The target is a DUF4440 domain-containing protein from Chloroflexota.

Target sequence: MTHHPAIQEVIDLHTFFEAWLGGALPATDAAFARFMDATDPGFTLIGPDGATMHAAAVADWIRGAHATRPGFRLWTTDHQLCYADGVCALVTYLEWQMRDGVTTCRISTALFVAAPGAPNGFAWRHVHETWRTPG

Starting binder sequence: MTVEELIRKIRRLLRRARPLLADPTDVARYRGLRRSAREAIRSGDEAELMKLVDDAEDYLDFLKAKAAARRRRR

Structure prediction before any mutation:
């Protein structure tokens, strides 16, 4: 079964985040480019505490968090392509994290825009996350 | 982690975040997290404390990165 490119981007970027935050990647601009190349300049994120963060602040945050979470696990499941056309895609998924023996789950909605230069051809435009009971 | 350990951790994270608050948006987010933490502590809600610890860890990292970025731009 073939994934839509936006679903593949969800999977790939979370693999990058696990490696970056866990310290498996070098703290270089070349390695960090995986995030920047996938992110639309207008990107915004609403985290599970309800705060809105803009692209520059998110980039600063992720860059500064390199190797701060040794042993951190991060993965996604239950990807659903809720809408797609030639210019955008809307994906929902469960995001799982394990740190310090504690597992948490978020349900996330991600809006993508077509971007031929992005690693999977779609760039992150907006994410909204809420907590979900681990199950 | 026990409820008592989660309570100690959330209190420590909030204490470490407080001196890094730079603008009104930072203060508002901090106060929201503090309010939620006080509710979860009062009720002994382990699941809510686990979520709040995760939120607070992310927030502390966010504030540190913001402060470091401001130093580089100066």
């Amino acid at each position: 079964m073939t994934h839509h490119p936006a679903i593949q981007e969800v999977i790939d970027l979370h693999t990058f985040f696990e490696a970056w935050l866990g310290g498996a990647l070098p703290a270089t601009d070349a390695a960090f480019a995986r995030f920047m190349d996938a992110t639309d300049p207008g990107f915004t994120l609403i985290g599970p505490d309800g705060a809105t963060m803009h692209a520059a602040a998110v980039a600063d945050w992720i860059r500064g968090a390199h190797a701060t979470r040794p042993g951190f696990r991060l993965w996604t499941t239950d990807h659903q392509l809720c809408y797609a056309d030639g210019v955008c895609a809307l994906v929902t998924y469960l995001e799982w994290q394990m740190r310090d023996g504690v597992t948490t789950c978020r349900i996330s909605t991600a809006l993508f825009v077509a971007a031929p230069g992005a690693p999977n051809g779609f760039a992150w435009r907006h994410v909204h996350e809420t907590w979900r009971t681990p199950g | 982690m026990t409820v008592e350990e989660l309570i100690r951790k959330i209190r420590r994270l909030l204490r470490r975040a407080r001196p890094l608050l730079a603008d009104p948006t930072d203060v508002a987010r901090y106060r929201g997290l503090r309010r939620s933490a006080r509710e979860a502590i009062r009720s002994g809600d382990e699941a809510e404390l686990m979520k709040l610890v995760d939120d607070a860890e992310d927030y502390l990292d966010f504030l540190k990165a913001k402060a470091a970025a401001r130093r580089r731009r100066r």

All structures and outcomes here come from computational prediction, not measurement, and real binding may differ.

## Trial 1: K51L

K51L, in the binder's third helix, is predicted to be deleterious. The lysine lies against target W131, whereas with leucine the complex can no longer be modelled reliably. Leucine would ordinarily suit a tryptophan neighbor, so its branched shape or lack of a polar group may be at fault. The starting design remains the current lead.

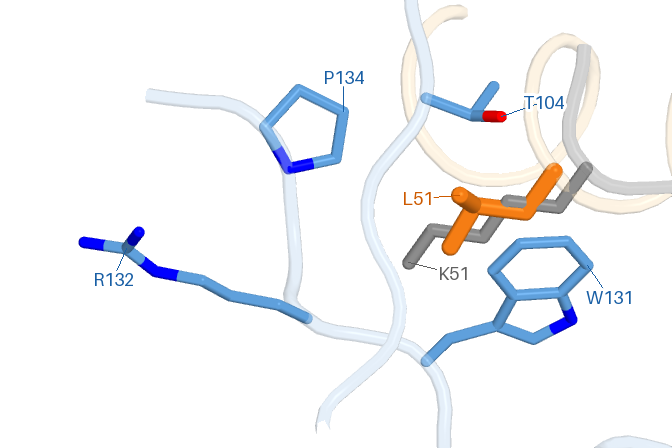
K51L near target T104, W131, R132 and P134, with the old side chain in gray, the new one in orange and target residues in blue. These views use one predicted model apiece and draw its polar contacts as dashes; the discussion ignores those that don't recur across predictions.

## Trial 2: A65H

Predicted binding is much weaker with A65H. Binder A65, farther along the third helix, touches target W61 with only a methyl group. The histidine variant has no dependable placement on the target, plausibly because the two helices approach too closely here to admit a ring.

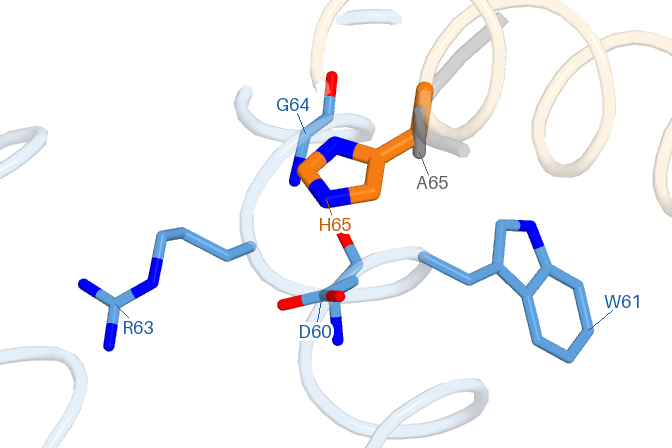
A65H with target D60, W61, R63 and G64.

## Trial 3: R29L

The R29L variant is expected to be a far weaker binder. From the binder's second helix, R29 forms a salt bridge with target D49 and rests against target A51. Leucine could offer a nonpolar contact but cannot pair with the aspartate, which may explain why the binding mode becomes uncertain.

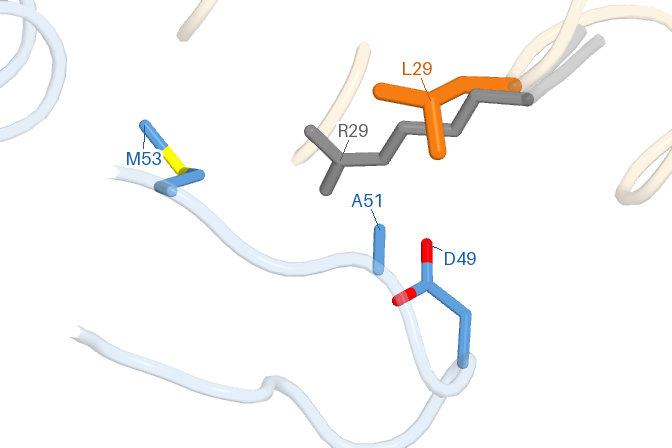
R29L with target D49, A51 and M53.

## Trial 4: R29K

R29K is predicted to diminish binding sharply. Lysine keeps the positive charge that binder R29 presents to target D49, yet no trustworthy complex emerges. Charge alone therefore seems insufficient. Arginine's longer reach and flat guanidinium group may be what let it engage D49 while lying against target A51.

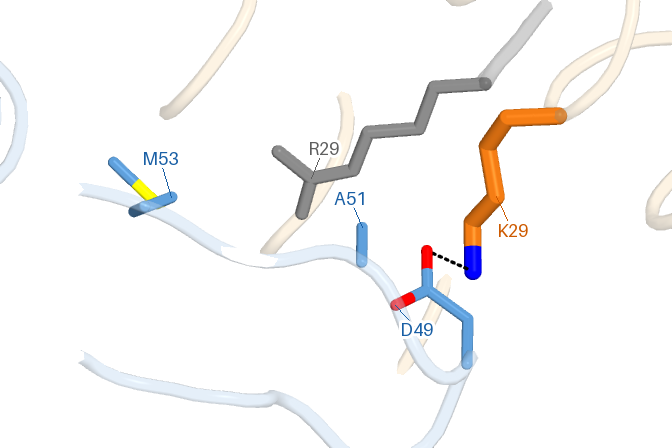
R29K with target D49, A51 and M53.

## Trial 5: R73Y

Substituting R73Y, near the binder's C-terminus, makes the design inferior by the score. The arginine forms a salt bridge with target D60, which a neutral tyrosine cannot reproduce. That loss may contribute, although the variant's position on the target is too uncertain to show what the ring does.

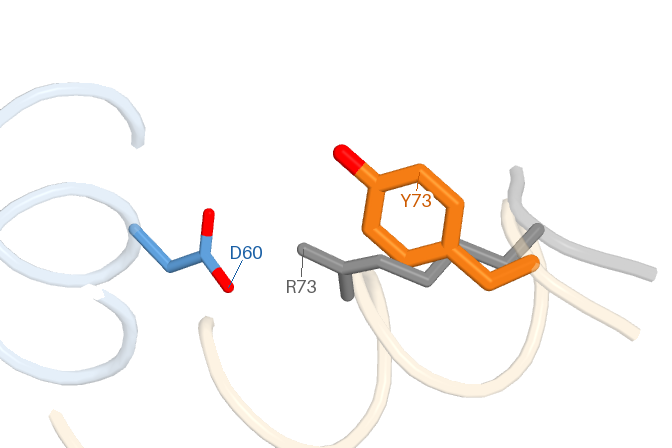
R73Y with target D60.

## Trial 6: F62Y

F62Y is predicted to be strongly deleterious. Binder F62, in the third helix, sits on a hydrophobic patch formed by target M53, A57 and W61. Tyrosine adds only a hydroxyl, but the model loses confidence in the complex. The patch probably has neither room nor a hydrogen-bonding partner for that group.

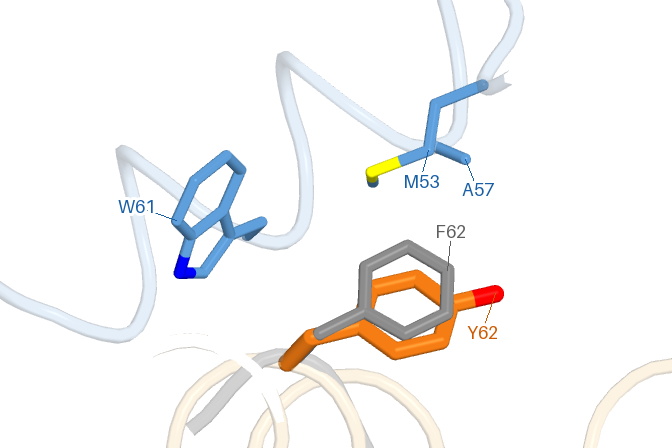
F62Y with target M53, A57 and W61.

## Trial 7: D61Q

The predicted effect of D61Q is neutral. Binder D61, in the third helix, forms a salt bridge with target R69. Glutamine gives this up, instead touching target W61 and A65 and hydrogen-bonding to the backbone of target G64. The new contacts appear to offset the lost ion pair, and the current lead keeps its aspartate.

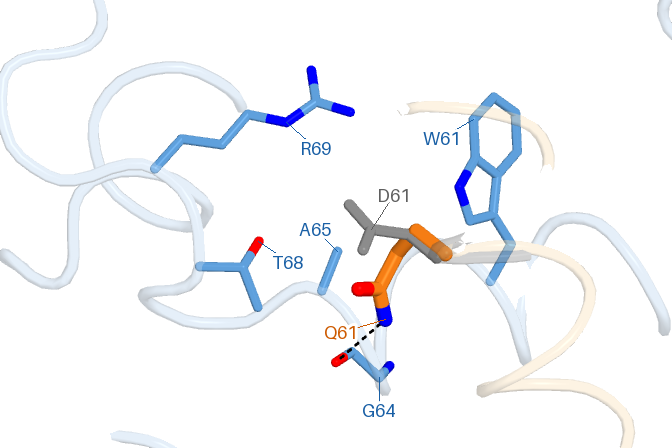
D61Q with target W61, G64, A65, T68 and R69.

## Trial 8: D58K

With D58K, predicted binding is far weaker. Binder D58, in the middle of the third helix, lies against target W61 and makes salt bridges with target R69, R99 and R106. Lysine brings a positive charge into this arginine cluster, and repulsion in place of attraction is the likely reason that no reliable complex is found.

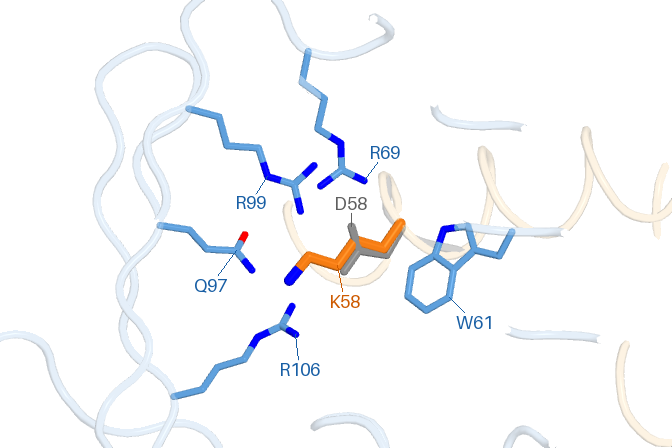
D58K, with the variant laid onto the earlier design's pose, beside target W61, R69, Q97, R99 and R106.

## Trial 9: A65D

A65D is predicted to diminish binding greatly. It replaces the binder's small contact with target W61 by a carboxylate, and the resulting arrangement is uncertain. As with histidine, crowding is a reasonable explanation, perhaps compounded here by the negative charge of nearby target D60.

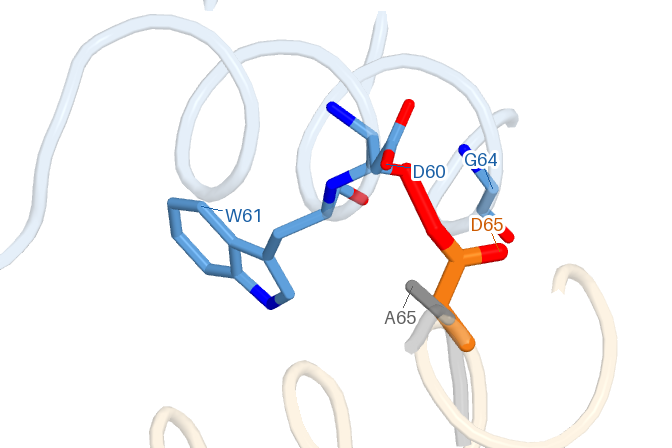
A65D with target D60, W61 and G64.

## Trial 10: D55E

D55E leaves predicted binding about the same. Binder D55, in the third helix, touches target W131 and hydrogen-bonds to it, and glutamate preserves both interactions. The longer side chain also reaches target D49, where any gain from added contact may be cancelled by bringing like charges together. The substitution is not carried forward.

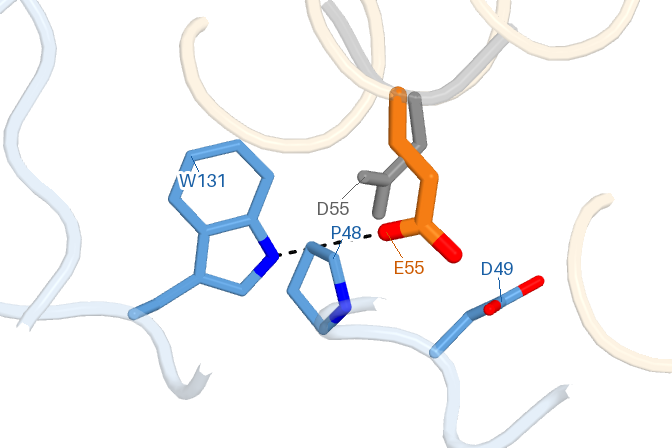
D55E with target P48, D49 and W131.

## Trial 11: E57K

The E57K variant is expected to be a weaker binder. On the binder's third helix, E57 forms a salt bridge with target R99 but also sits near the like-charged target D100. Lysine could suit D100 while repelling R99, and the variant cannot be placed with confidence. This suggests that pairing with R99 matters more than relieving the repulsion from D100.

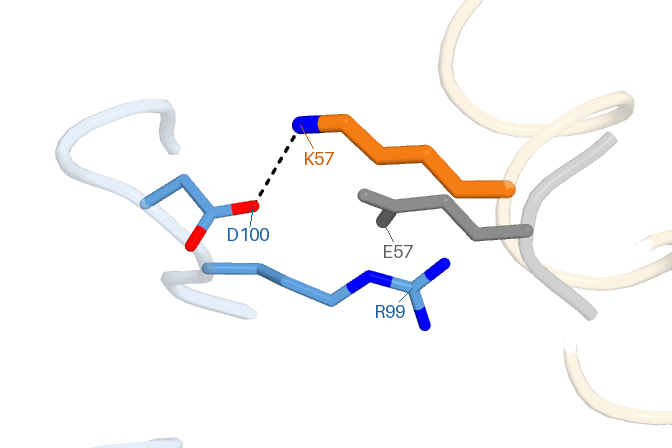
E57K with target R99 and D100.

## Trial 12: R29Q

R29Q is predicted to be deleterious, though less severely than leucine or lysine at this position. Glutamine can donate hydrogen bonds, but it lacks the charge and length with which binder R29 engages target D49 and A51. The complex is again poorly defined, so the contacts do not explain the milder penalty.

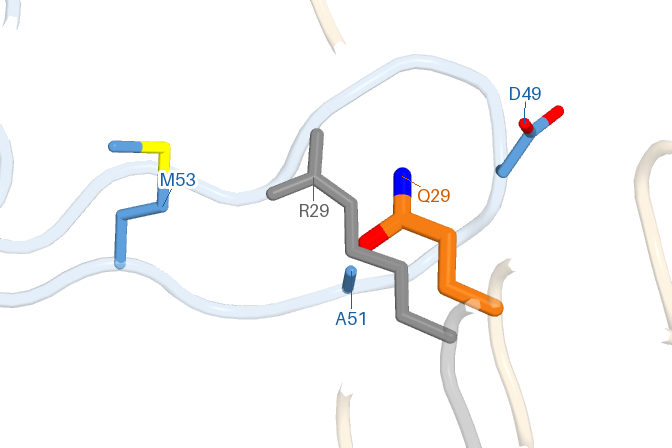
R29Q with target D49, A51 and M53.

## Trial 13: F62E

F62E is far inferior by the score. The binder loses the ring that covers target M53, A57 and W61, and no dependable binding mode remains. Burying a carboxylate against nonpolar side chains is costly, so this result, like that for tyrosine, suggests that the patch rejects polar groups.

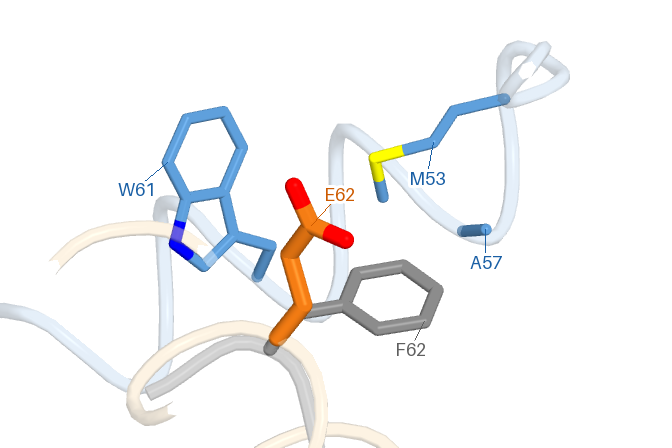
F62E with target M53, A57 and W61.

## Trial 14: F62I

F62I is predicted to boost binding greatly, and the variant becomes the current lead. Isoleucine retains phenylalanine's contacts with target M53 and W61 but not with A57. A smaller side chain that is still entirely nonpolar may let the binder settle more comfortably on this patch.

Contacts also shift elsewhere. Binder M1 now touches target V102, and binder D54 lies against target T104. The hydrogen bond from binder D55 to target W131 disappears, as do the contact of binder A65 with target W61 and the salt bridge from binder R73 to target D60. The gain may thus reflect overall fit, and that last salt bridge appears dispensable in this arrangement.

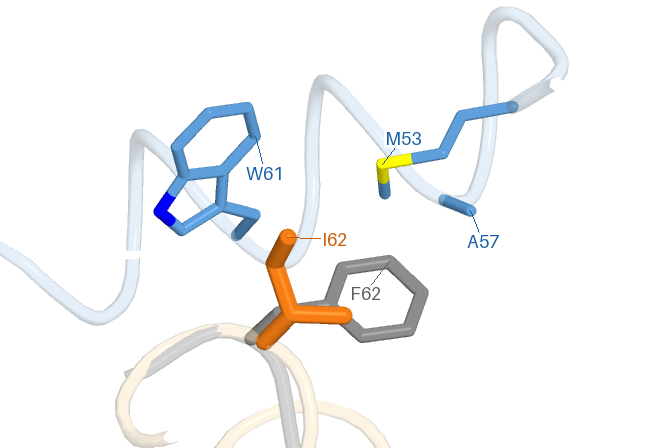
F62I with target M53, A57 and W61.

## Trial 15: A65M

Adding A65M to the current lead makes predicted binding much weaker. Binder A65 now rests against target D60, and with methionine the complex is no longer well determined. An aromatic, an acidic and a flexible nonpolar replacement have each fared badly, which points to size as the shared problem.

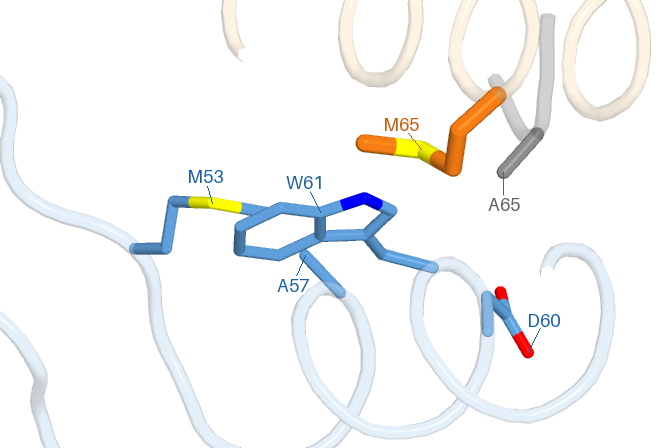
A65M with target M53, A57, D60 and W61.

## Trial 16: D54S

D54S is predicted to be beneficial and joins F62I in the current lead. Binder D54, in the third helix, touches target T104 and W131, hydrogen-bonds to T104 and forms a salt bridge with target R106. Serine leaves T104, stays against W131 and engages R106 through a hydrogen bond instead. Binder D55 also regains its hydrogen bond to W131.

Giving up a salt bridge need not be costly. A small neutral hydroxyl may fit more easily here, and it pays less than a carboxylate to shed water, while binder D58 still offers R106 a negative charge.

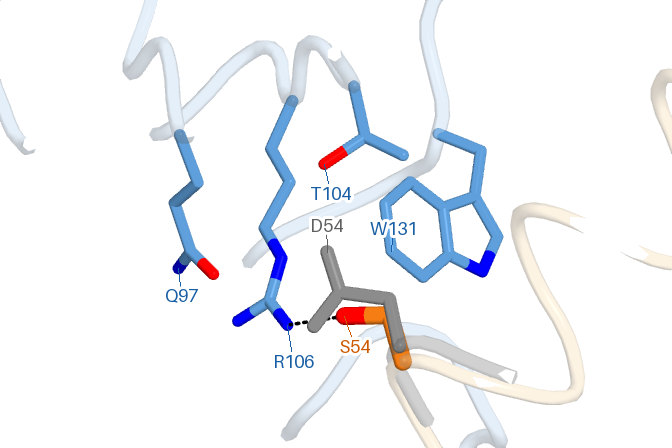
D54S with target Q97, T104, R106 and W131.

## Trial 17: R29E

R29E is predicted to diminish binding severely. Glutamate loses arginine's salt bridge with target D49 and only grazes target A51, and it probably repels the aspartate. Elsewhere, binder S54 switches its hydrogen bond from target R106 to R99, and binder D58 gains a salt bridge with R99. These rearrangements apparently do not compensate, so the arginine stays.

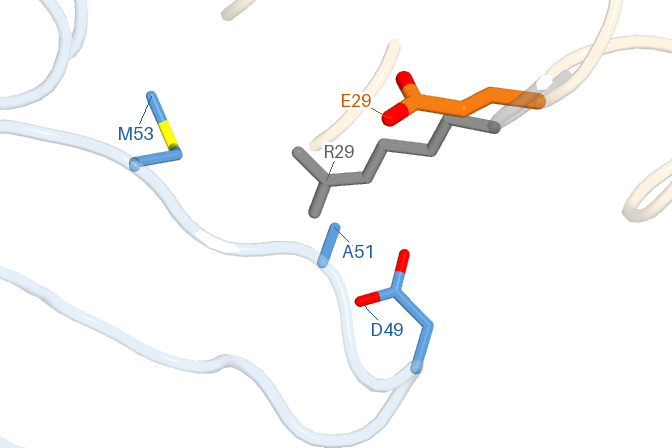
R29E with target D49, A51 and M53.

## Trial 18: K51H

Predicted binding is stronger with K51H, which enters the current lead alongside F62I and D54S. Binder K51 at this stage lies against target W131 and hydrogen-bonds to target T133. Histidine keeps the W131 contact without that hydrogen bond, and binder L33, in the second helix, gains a contact with target D49.

A flat, polar ring may suit the tryptophan better than either a flexible lysine or a branched, nonpolar leucine. Leucine was tested in the starting design, however, so that comparison is indirect.

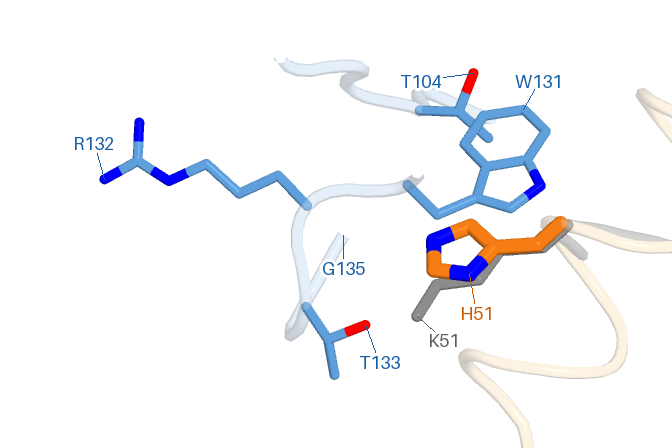
K51H with target T104, W131, R132, T133 and G135.

## Trial 19: M50Q

M50Q is predicted to be neutral. Binder M50, early in the third helix, lies across target V102 and T104, whereas glutamine touches only V102. The position seems to tolerate a polar side chain of similar length, with little depending on the T104 contact. The current lead retains methionine.

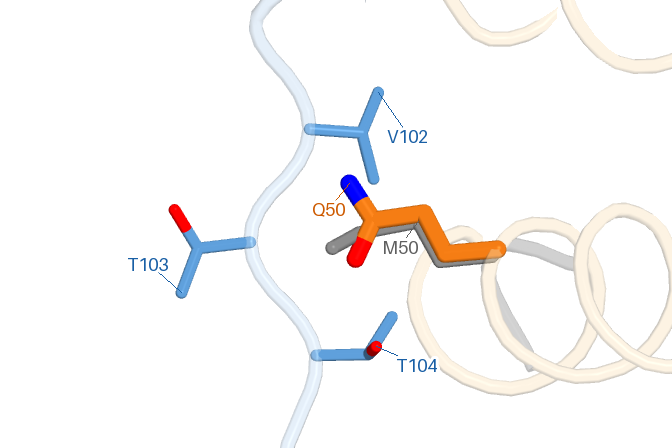
M50Q with target V102, T103 and T104.

## What the predictions favor

The best design overall combines K51H, D54S and F62I. It is expected to be a much stronger binder than the starting design, and its interface is modelled with confidence.

Final binder sequence: MTVEELIRKIRRLLRRARPLLADPTDVARYRGLRRSAREAIRSGDEAELMHLVSDAEDYLDILKAKAAARRRRR

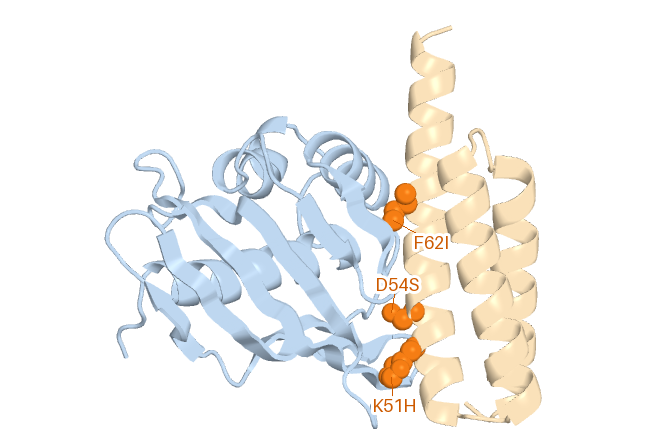
The whole final complex, with the target in pale blue, the binder in pale orange and the side chains that differ from the start as orange spheres.

The predictions favor a binder whose third helix carries most of the interface. Binder position 62 needs a compact hydrophobic side chain against target M53 and W61, with isoleucine the best of those tried and polar groups best avoided. Binder position 65, close to target D60 and W61, should stay as small as alanine.

The target's R69, R99 and R106 call for acidic partners at binder positions 57 and 58, where lysine is disfavored. Not every nearby position needs a charge: serine is preferred to aspartate at binder position 54, and glutamine does as well as aspartate at 61. Around target W131, the predictions favor histidine at binder position 51 and accept aspartate or glutamate at 55. Binder position 50 takes methionine or glutamine against target V102.

At the edges, binder K9 pairs with target D100, though its contribution is untested. Tyrosine at binder position 73 is disfavored in the starting design, even though the arginine's salt bridge there is later lost. The clearest requirement outside the third helix is arginine at binder position 29, facing target D49 and A51, where every replacement tried, even lysine, weakens predicted binding.